Researcher: The target is a bacterial DUF1858 domain-containing protein: MSERITPETRVRPILERWPSTYEVFRSHGCPDMRRGLFAITARFMPLRWAARFHRVPLQKLLDELNACAEREQR

The starting nanobody, numbered sequentially rather than by an antibody scheme, is: QVQLVESGGGLVQAGGSLRLSCAASGFTISRHIMGWYRQAPGKEREFVAAIISGFGITYYADSVKGRFTISRDNAKNTVYLQMNSLKPEDTAVYYCAVDIPNPRDRFGVDQYWGQGTQVTVSS

In silico complex, binder last:
């Protein structure tokens, strides 16, 4: 894995590159990011804004997402 | 229970301006992403602009950047679209939209639209 998930990583690329991260977002109550306005804004939304919008601690979200990505990269 | 009512459309000459309003009921816009789409005859509905109402963060389609401004008034539960420098190709029915979580699909959302408001830009 040549790139890690950071506060600036856009939401949609995370889901596309590491599909199992969908479950991490789901566990924090985030709506389905594959349809509607959320799908559109997810292309542009940095993770730090998504965390604020859903009131999720950013570092906890980053840790869980990166752990998920590492499992998929093996 | 979710209702969106658009208004402010009309006929305007190229270069002109219009301000669309979207009054929302049945939900609080500050907790949602609100947006505008448009549909010209014979074309698919296309995204125009979105706002994360609680933060005021905005996104625009490339075709309208610099000309259109989405905004909201959370106290009035209303979203606006200020359209400046209008072109004939902006002619369309404009729809206000919101994504509401789908109770049948825990992770899905249903998108709701109003009836739309016609914007016609003459050359």
């Amino acid at each position: 894995m040549s790139e890690r998930i950071t506060p600036e990583t856009r939401v949609r690329p995370i889901l596309e590159r590491w599909p199992s991260t969908y479950e991490v977002f789901r566990s924090h109550g985030c709506p389905d990011m594959r349809r509607g306005l959320f799908a559109i804004t997810a292309r542009f939304m940095p993770l730090r804004w998504a965390a604020r919008f859903h009131r999720v601690p950013l570092q906890k979200l980053l840790d869980e997402l990166n752990a998920c990505a590492e499992r998929e990269q093996r | 229970q979710v209702q969106l009512v658009e208004s402010g459309g009309g006929l305007v000459q190229a270069g002109g301006s219009l301000r669309l309003s979207c009054a929302a009921s049945g939900f609080t816009i500050s907790r949602h992403i609100m947006g505008w789409y448009r549909q010209a005859p014979g074309k698919e509905r296309e995204f125009v602009a979105a706002i994360i109402s609680g933060f005021g963060i905005t996104y625009y389609a490339d075709s309208v950047k610099g000309r259109f401004t989405i905004s909201r008034d959370n106290a009035k539960n209303t979203v606006y679209l200020q359209m400046n420098s209008l072109k004939p190709e902006d002619t369309a029915v404009y729809y206000c939209a919101v994504d509401i979580p789908n109770p049948r699909d825990r992770f899905g959302v249903d998108q709701y639209w109003g009836q739309g408001t016609q914007v016609t830009v003459s050359s």

Modeller: All structures and binding effects here are computed rather than measured, so they may be mistaken.

Researcher: What do the binder edits M34L and D99F do together? M34 in CDR1 grazes target L37, while D99 in CDR3 rests against target G36 and L37 and hydrogen-bonds to the backbone of L37 and F38.

Modeller: They are predicted to weaken binding, so the starting design remains the parent sequence. No reliable pose emerges. Phenylalanine cannot accept aspartate's hydrogen bonds, a plausible cost, though M34L may contribute.

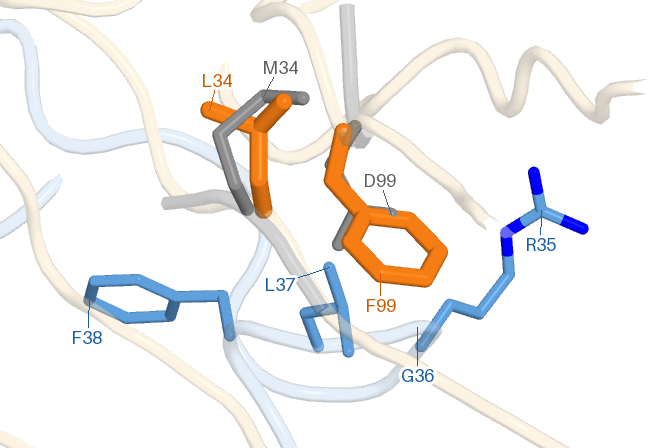
D99F and M34L overlaid on the parent's pose by target R35, G36, L37 and F38, with old side chains gray, new ones orange and target residues blue. Throughout, dashed lines are the polar contacts of just the one model drawn; the text follows the consensus of the predictions, so the two can differ.

Researcher: What about F55L, I57R, D99L and Q111F? In CDR2, F55 touches target R52 and F53, and I57 touches target W49. D99 bonds to the target backbone, and Q111 in CDR3 brushes target G36 and L37.

Modeller: This mutant is predicted to bind more weakly, and its placement is uncertain. It may suffer from losing D99's hydrogen bonds or from disturbing CDR2's hydrophobic contacts, but these effects cannot be separated.

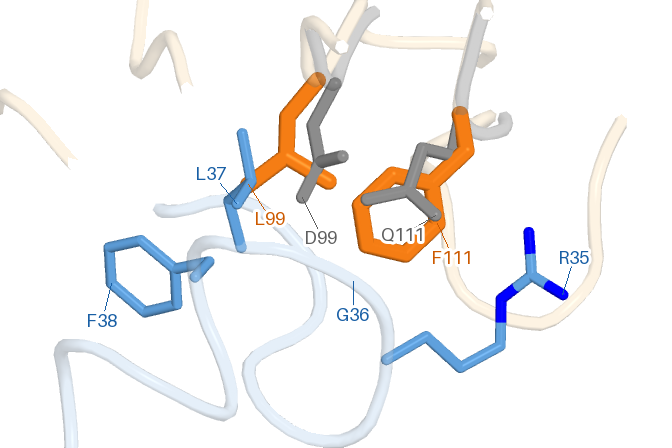
D99L and Q111F overlaid on the parent's pose, near target R35, G36, L37 and F38.

Researcher: Binder I52 in CDR2 lies against target M45 and F53. How does I52V fare?

Modeller: Predicted binding is about the same, so the parent sequence stays. Valine, one carbon shorter, keeps target F53 but loses M45, suggesting that this contact matters little here.

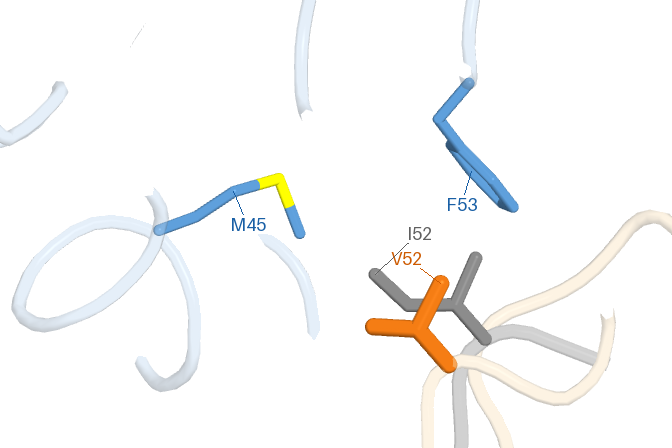
I52V beside target M45 and F53.

Researcher: And V98F, at a CDR3 position that only skims target L37?

Modeller: Expected affinity hardly changes, and the edit is not kept. Phenylalanine also just skims L37, so the extra bulk apparently adds no useful surface. Elsewhere, binder F55 loses its contact with target F53.

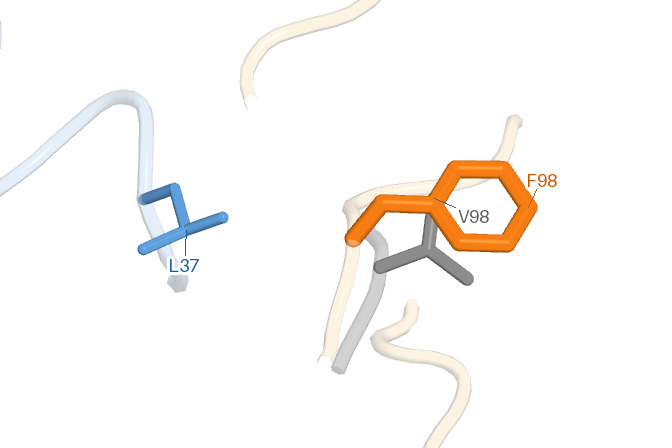
V98F with target L37.

Researcher: Binder R31 in CDR1 sits near target R55, another positive charge. What happens with R31D?

Modeller: It is predicted to strengthen binding and joins the parent sequence. D31 makes only glancing contact with target F53, so relief of charge repulsion is a likelier explanation than new packing.

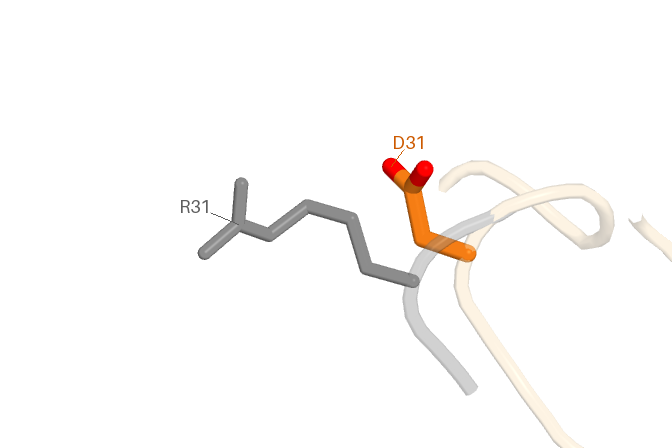
R31D, with no target residue close enough to be drawn.

Researcher: Next come G54V and I57F in CDR2, with R106P and G108R in CDR3. Neither glycine has a steady target contact, I57 touches target W49, and R106 brushes target G29 and P31.

Modeller: The mutant is predicted to bind more tightly, and all four edits carry forward. V54 now meets target F53, while P106 lightly touches target G29 through D32. F57 and R108 have no consistent partner. The added hydrophobic contact at V54 could explain the gain, but no edit is isolated.

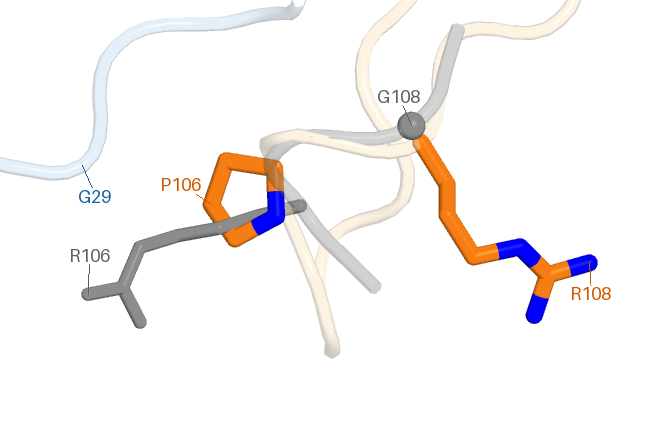
R106P and G108R with target G29.

Researcher: Binder M34 still grazes target L37. What does M34W do?

Modeller: It is expected to reduce affinity, so methionine stays. Tryptophan grazes the same residue, leaving the result unexplained by contacts. This position usually points into a nanobody's core, where a large ring might disturb the support for CDR1.

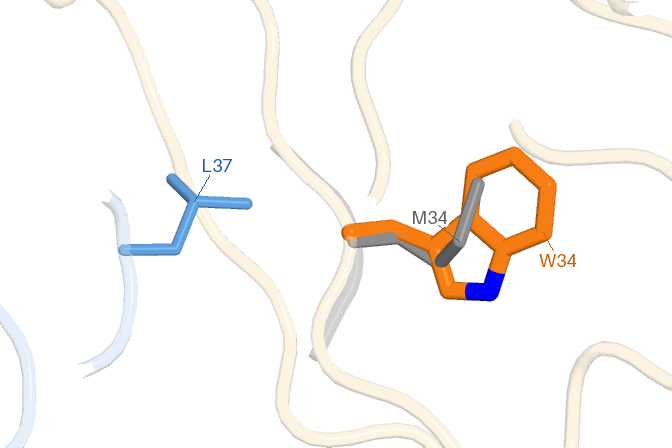
M34W near target L37.

Researcher: How about F107L? In CDR3, F107 lies against target Y22, R26 and D32, and its backbone hydrogen-bonds to that of D32.

Modeller: That mutant is inferior by the score and is set aside. Leucine touches target R26 and G29 but loses Y22 and D32, including the hydrogen bond. Binder I33 also loses target F53. The broad aromatic ring probably helps position the loop for backbone pairing.

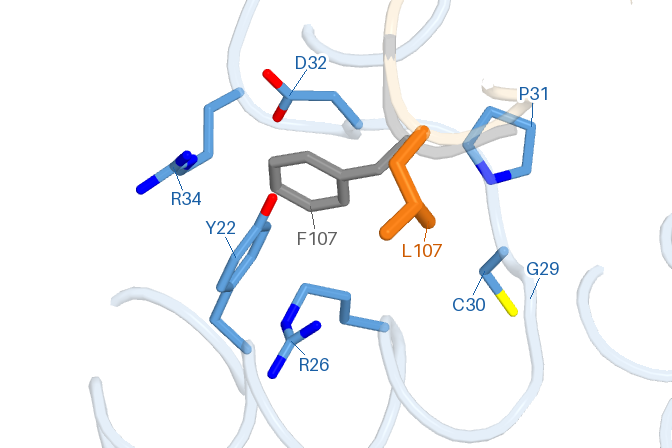
F107L among target Y22, R26, G29 and D32.

Researcher: Suppose M34K, A97K, D105P and F107V come together. M34 and CDR3's A97 barely reach target L37, D105 brushes target R26, and F107 holds its contacts with target Y22, R26 and D32.

Modeller: They are predicted to weaken binding greatly, with no dependable pose. Losing the aromatic ring may combine with poorly accommodated lysines or a proline that constrains CDR3. The parent sequence is unchanged.

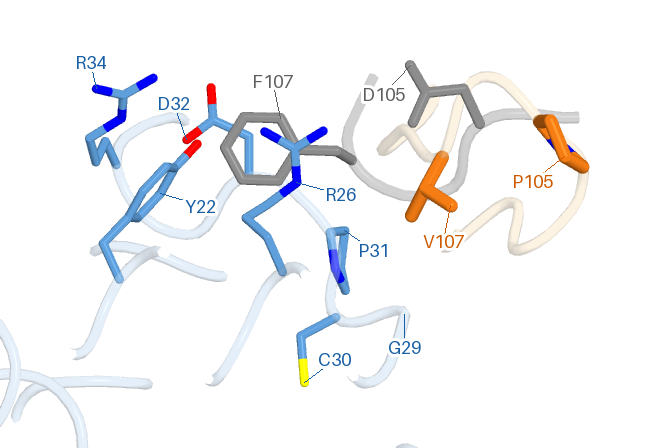
F107V and D105P with target Y22, R26, P31 and D32.

Researcher: Does Q111K matter? The binder's glutamine makes only light contact with target G36 and L37.

Modeller: It is level with the parent sequence by the score and is not adopted. Lysine touches the same residues just as lightly, suggesting a peripheral position that tolerates charge.

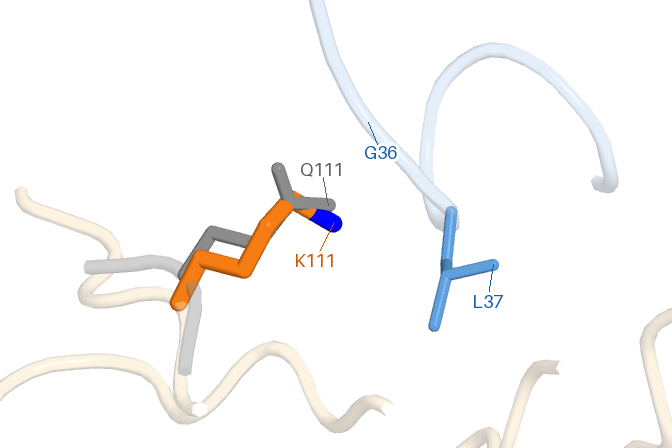
Q111K beside target G36 and L37.

Researcher: Binder F57 currently has no steady partner on the target. What does F57L give?

Modeller: Predicted affinity is much the same, so F57 stays. Leucine does settle against target W49, but that contact alone seems to offer little advantage.

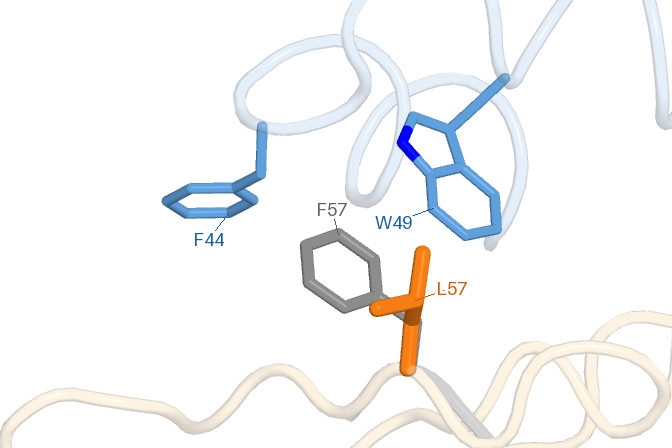
F57L near target F44 and W49.

Researcher: Consider I33L, G35L, Y59F and D99T. In CDR1, I33 contacts target L37, F38, T41 and F53, and G35 skims L37. CDR2's Y59 meets target F44. D99 touches target L37 and F38, bonding to L37's backbone.

Modeller: This mutant is predicted to bind far more weakly and is dropped. It cannot be placed with confidence. Leucine in place of glycine might crowd the interface, and threonine might not reproduce aspartate's hydrogen bonding, but any of the edits could contribute.

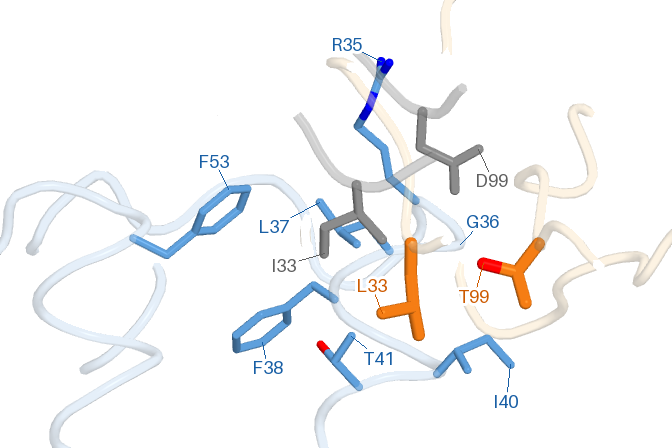
I33L and D99T with target L37, F38, T41 and F53.

Researcher: And M34R, D99E, D105F and F107L? M34 and D105 lightly touch target L37 and R26 respectively, while D99 and F107 bond to the target backbone at L37 and D32.

Modeller: The combination is expected to reduce affinity sharply, and no trustworthy pose results. F107L is already unfavorable alone. Beyond that, arginine may disrupt the core, and glutamate may be too long despite keeping aspartate's charge. None is retained.

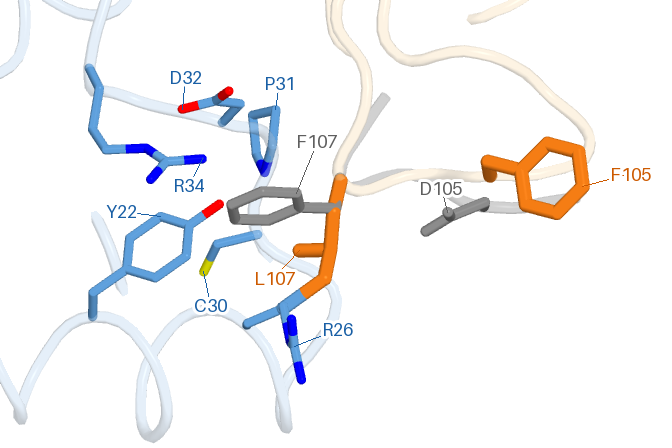
F107L and D105F near target Y22, R26, P31 and D32.

Researcher: What about I33Y alone? The binder's isoleucine nestles among target L37, F38, T41 and F53.

Modeller: It is predicted to weaken binding, so I33 stays. Tyrosine keeps those partners, adds target M45 and H54, and hydrogen-bonds to H54. The contacts therefore do not explain the loss. Crowding, or the cost of burying a hydroxyl, may outweigh what it adds.

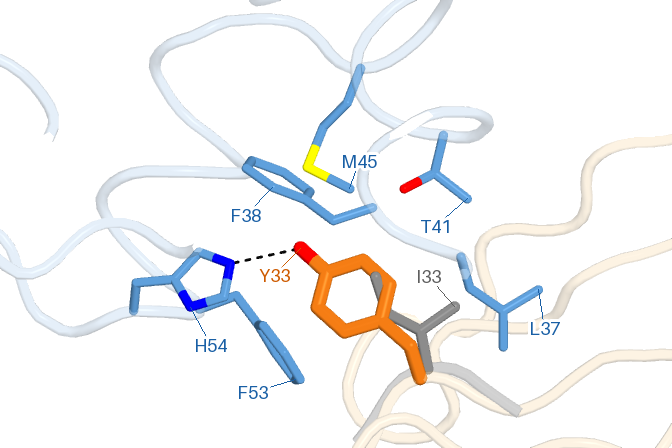
I33Y among target L37, F38, T41, M45, F53 and H54.

Researcher: How does I52V fare in the present parent sequence, where I52 touches target T41, M45 and F53?

Modeller: Here it is expected to enhance affinity, and it is kept. Valine retains target M45 and F53 while giving up T41. Since the same edit is neutral in the starting design, its value seems to depend on context, perhaps on how the nearby binder residues V54 and F57 seat CDR2.

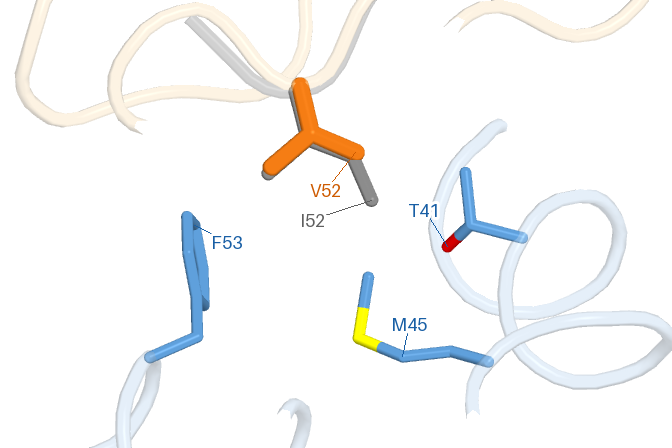
I52V with target T41, M45 and F53.

Researcher: What does D99Y do by itself? The binder's aspartate still contacts target L37 and F38 and bonds to L37's backbone.

Modeller: The mutant is far inferior by the score, has no reliable pose and is discarded. This isolates position 99. Target L37 lies at the start of a helix, where exposed backbone NH groups suit a small, negatively charged acceptor. Tyrosine probably loses that match and crowds the site.

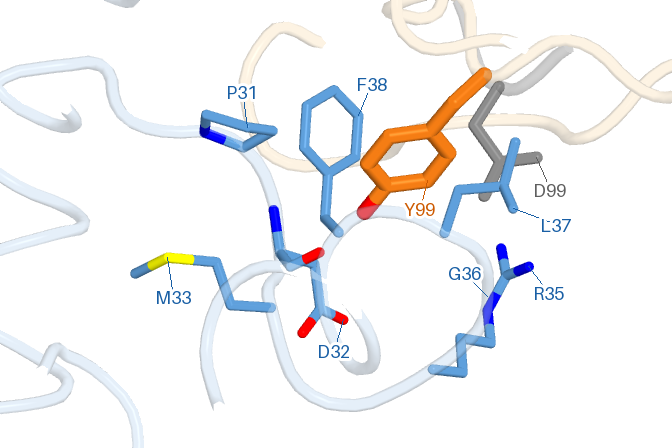
D99Y overlaid on the parent's pose, near target R35, G36, L37 and F38.

Researcher: What about S53V with P106R? Binder S53 in CDR2 has no steady target contact, and P106 brushes target G29, C30 and P31.

Modeller: Together they are predicted to strengthen binding, and both enter the parent sequence. The restored R106 hydrogen-bonds to the backbone of target G29, while V53 has no consistent partner. That bond may be responsible, although valine could help indirectly by shaping CDR2.

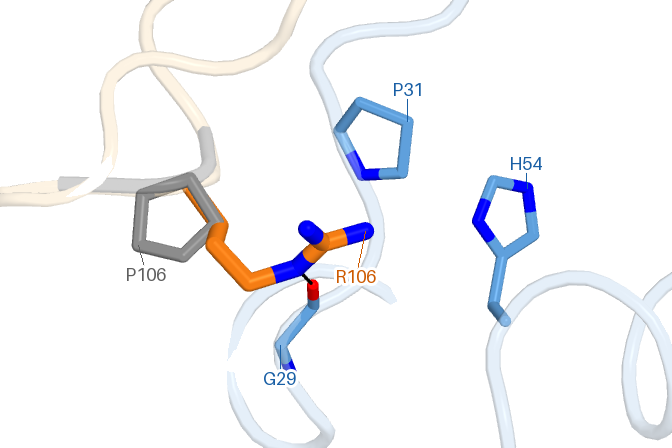
P106R with target G29, P31 and H54.

Researcher: And F107L in this background? F107 now rests on target R26, P31 and D32, with its backbone bond to D32.

Modeller: The mutant is again predicted to bind more weakly, so F107 stays. Leucine keeps only target R26 and loses the hydrogen bond. Binder V52 gains target T41, apparently without compensating. This supports the idea that the ring positions the loop.

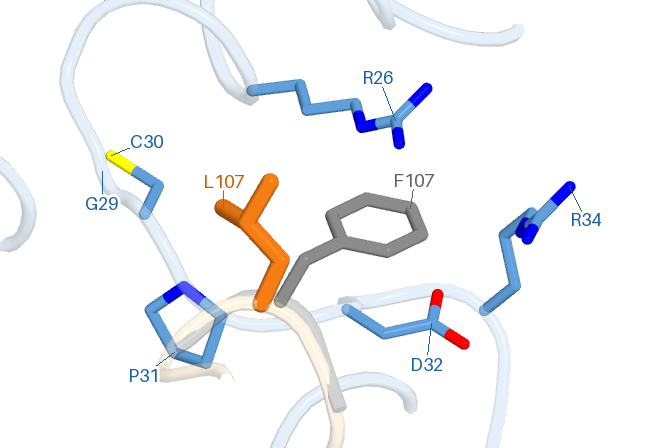
F107L beside target R26, P31 and D32.

Researcher: Which design is best overall?

Modeller: It carries R31D, I52V, S53V, G54V, I57F and G108R. It is predicted to bind far more tightly than the start, with moderate confidence in the modelled interface. Its sequence is: QVQLVESGGGLVQAGGSLRLSCAASGFTISDHIMGWYRQAPGKEREFVAAIVVVFGFTYYADSVKGRFTISRDNAKNTVYLQMNSLKPEDTAVYYCAVDIPNPRDRFRVDQYWGQGTQVTVSS

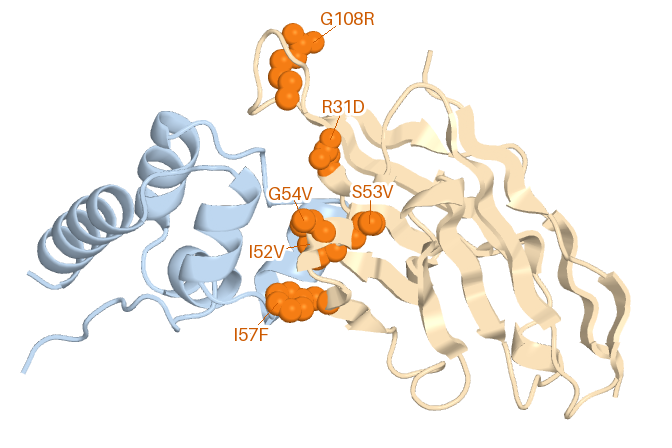
The whole final complex, with the target pale blue, the binder pale orange and side chains that differ from the start as orange spheres.

Researcher: What does this target want from a binder?

Modeller: The predictions favor hydrophobic coverage of its helices, combined with hydrogen bonds to its backbone. Binder I33 fits among target L37, F38, T41 and F53. The framework's Y37 and F47 also cover target L37, and CDR3's P101 and V109 meet target F38. In CDR2, compact V52 and V54 and aromatic F55 and F57 cover the target's M45, W49, R52 and F53 patch, while binder Y59 meets target T41 and F44.

In CDR3, they favor aspartate at 99 against the backbone of target L37, phenylalanine at 107 to support pairing with target D32, and possibly arginine at 106 for target G29. At binder position 31, aspartate is preferred to an arginine near target R55. Binder positions 57, 98 and 111 tolerate the single edits tried.

The predictions argue against replacing D99 or F107, or putting large aromatics at binder positions 33 and 34. Extra contacts alone do not ensure tighter predicted binding, and a neutral edit can be worth revisiting once its neighbors change.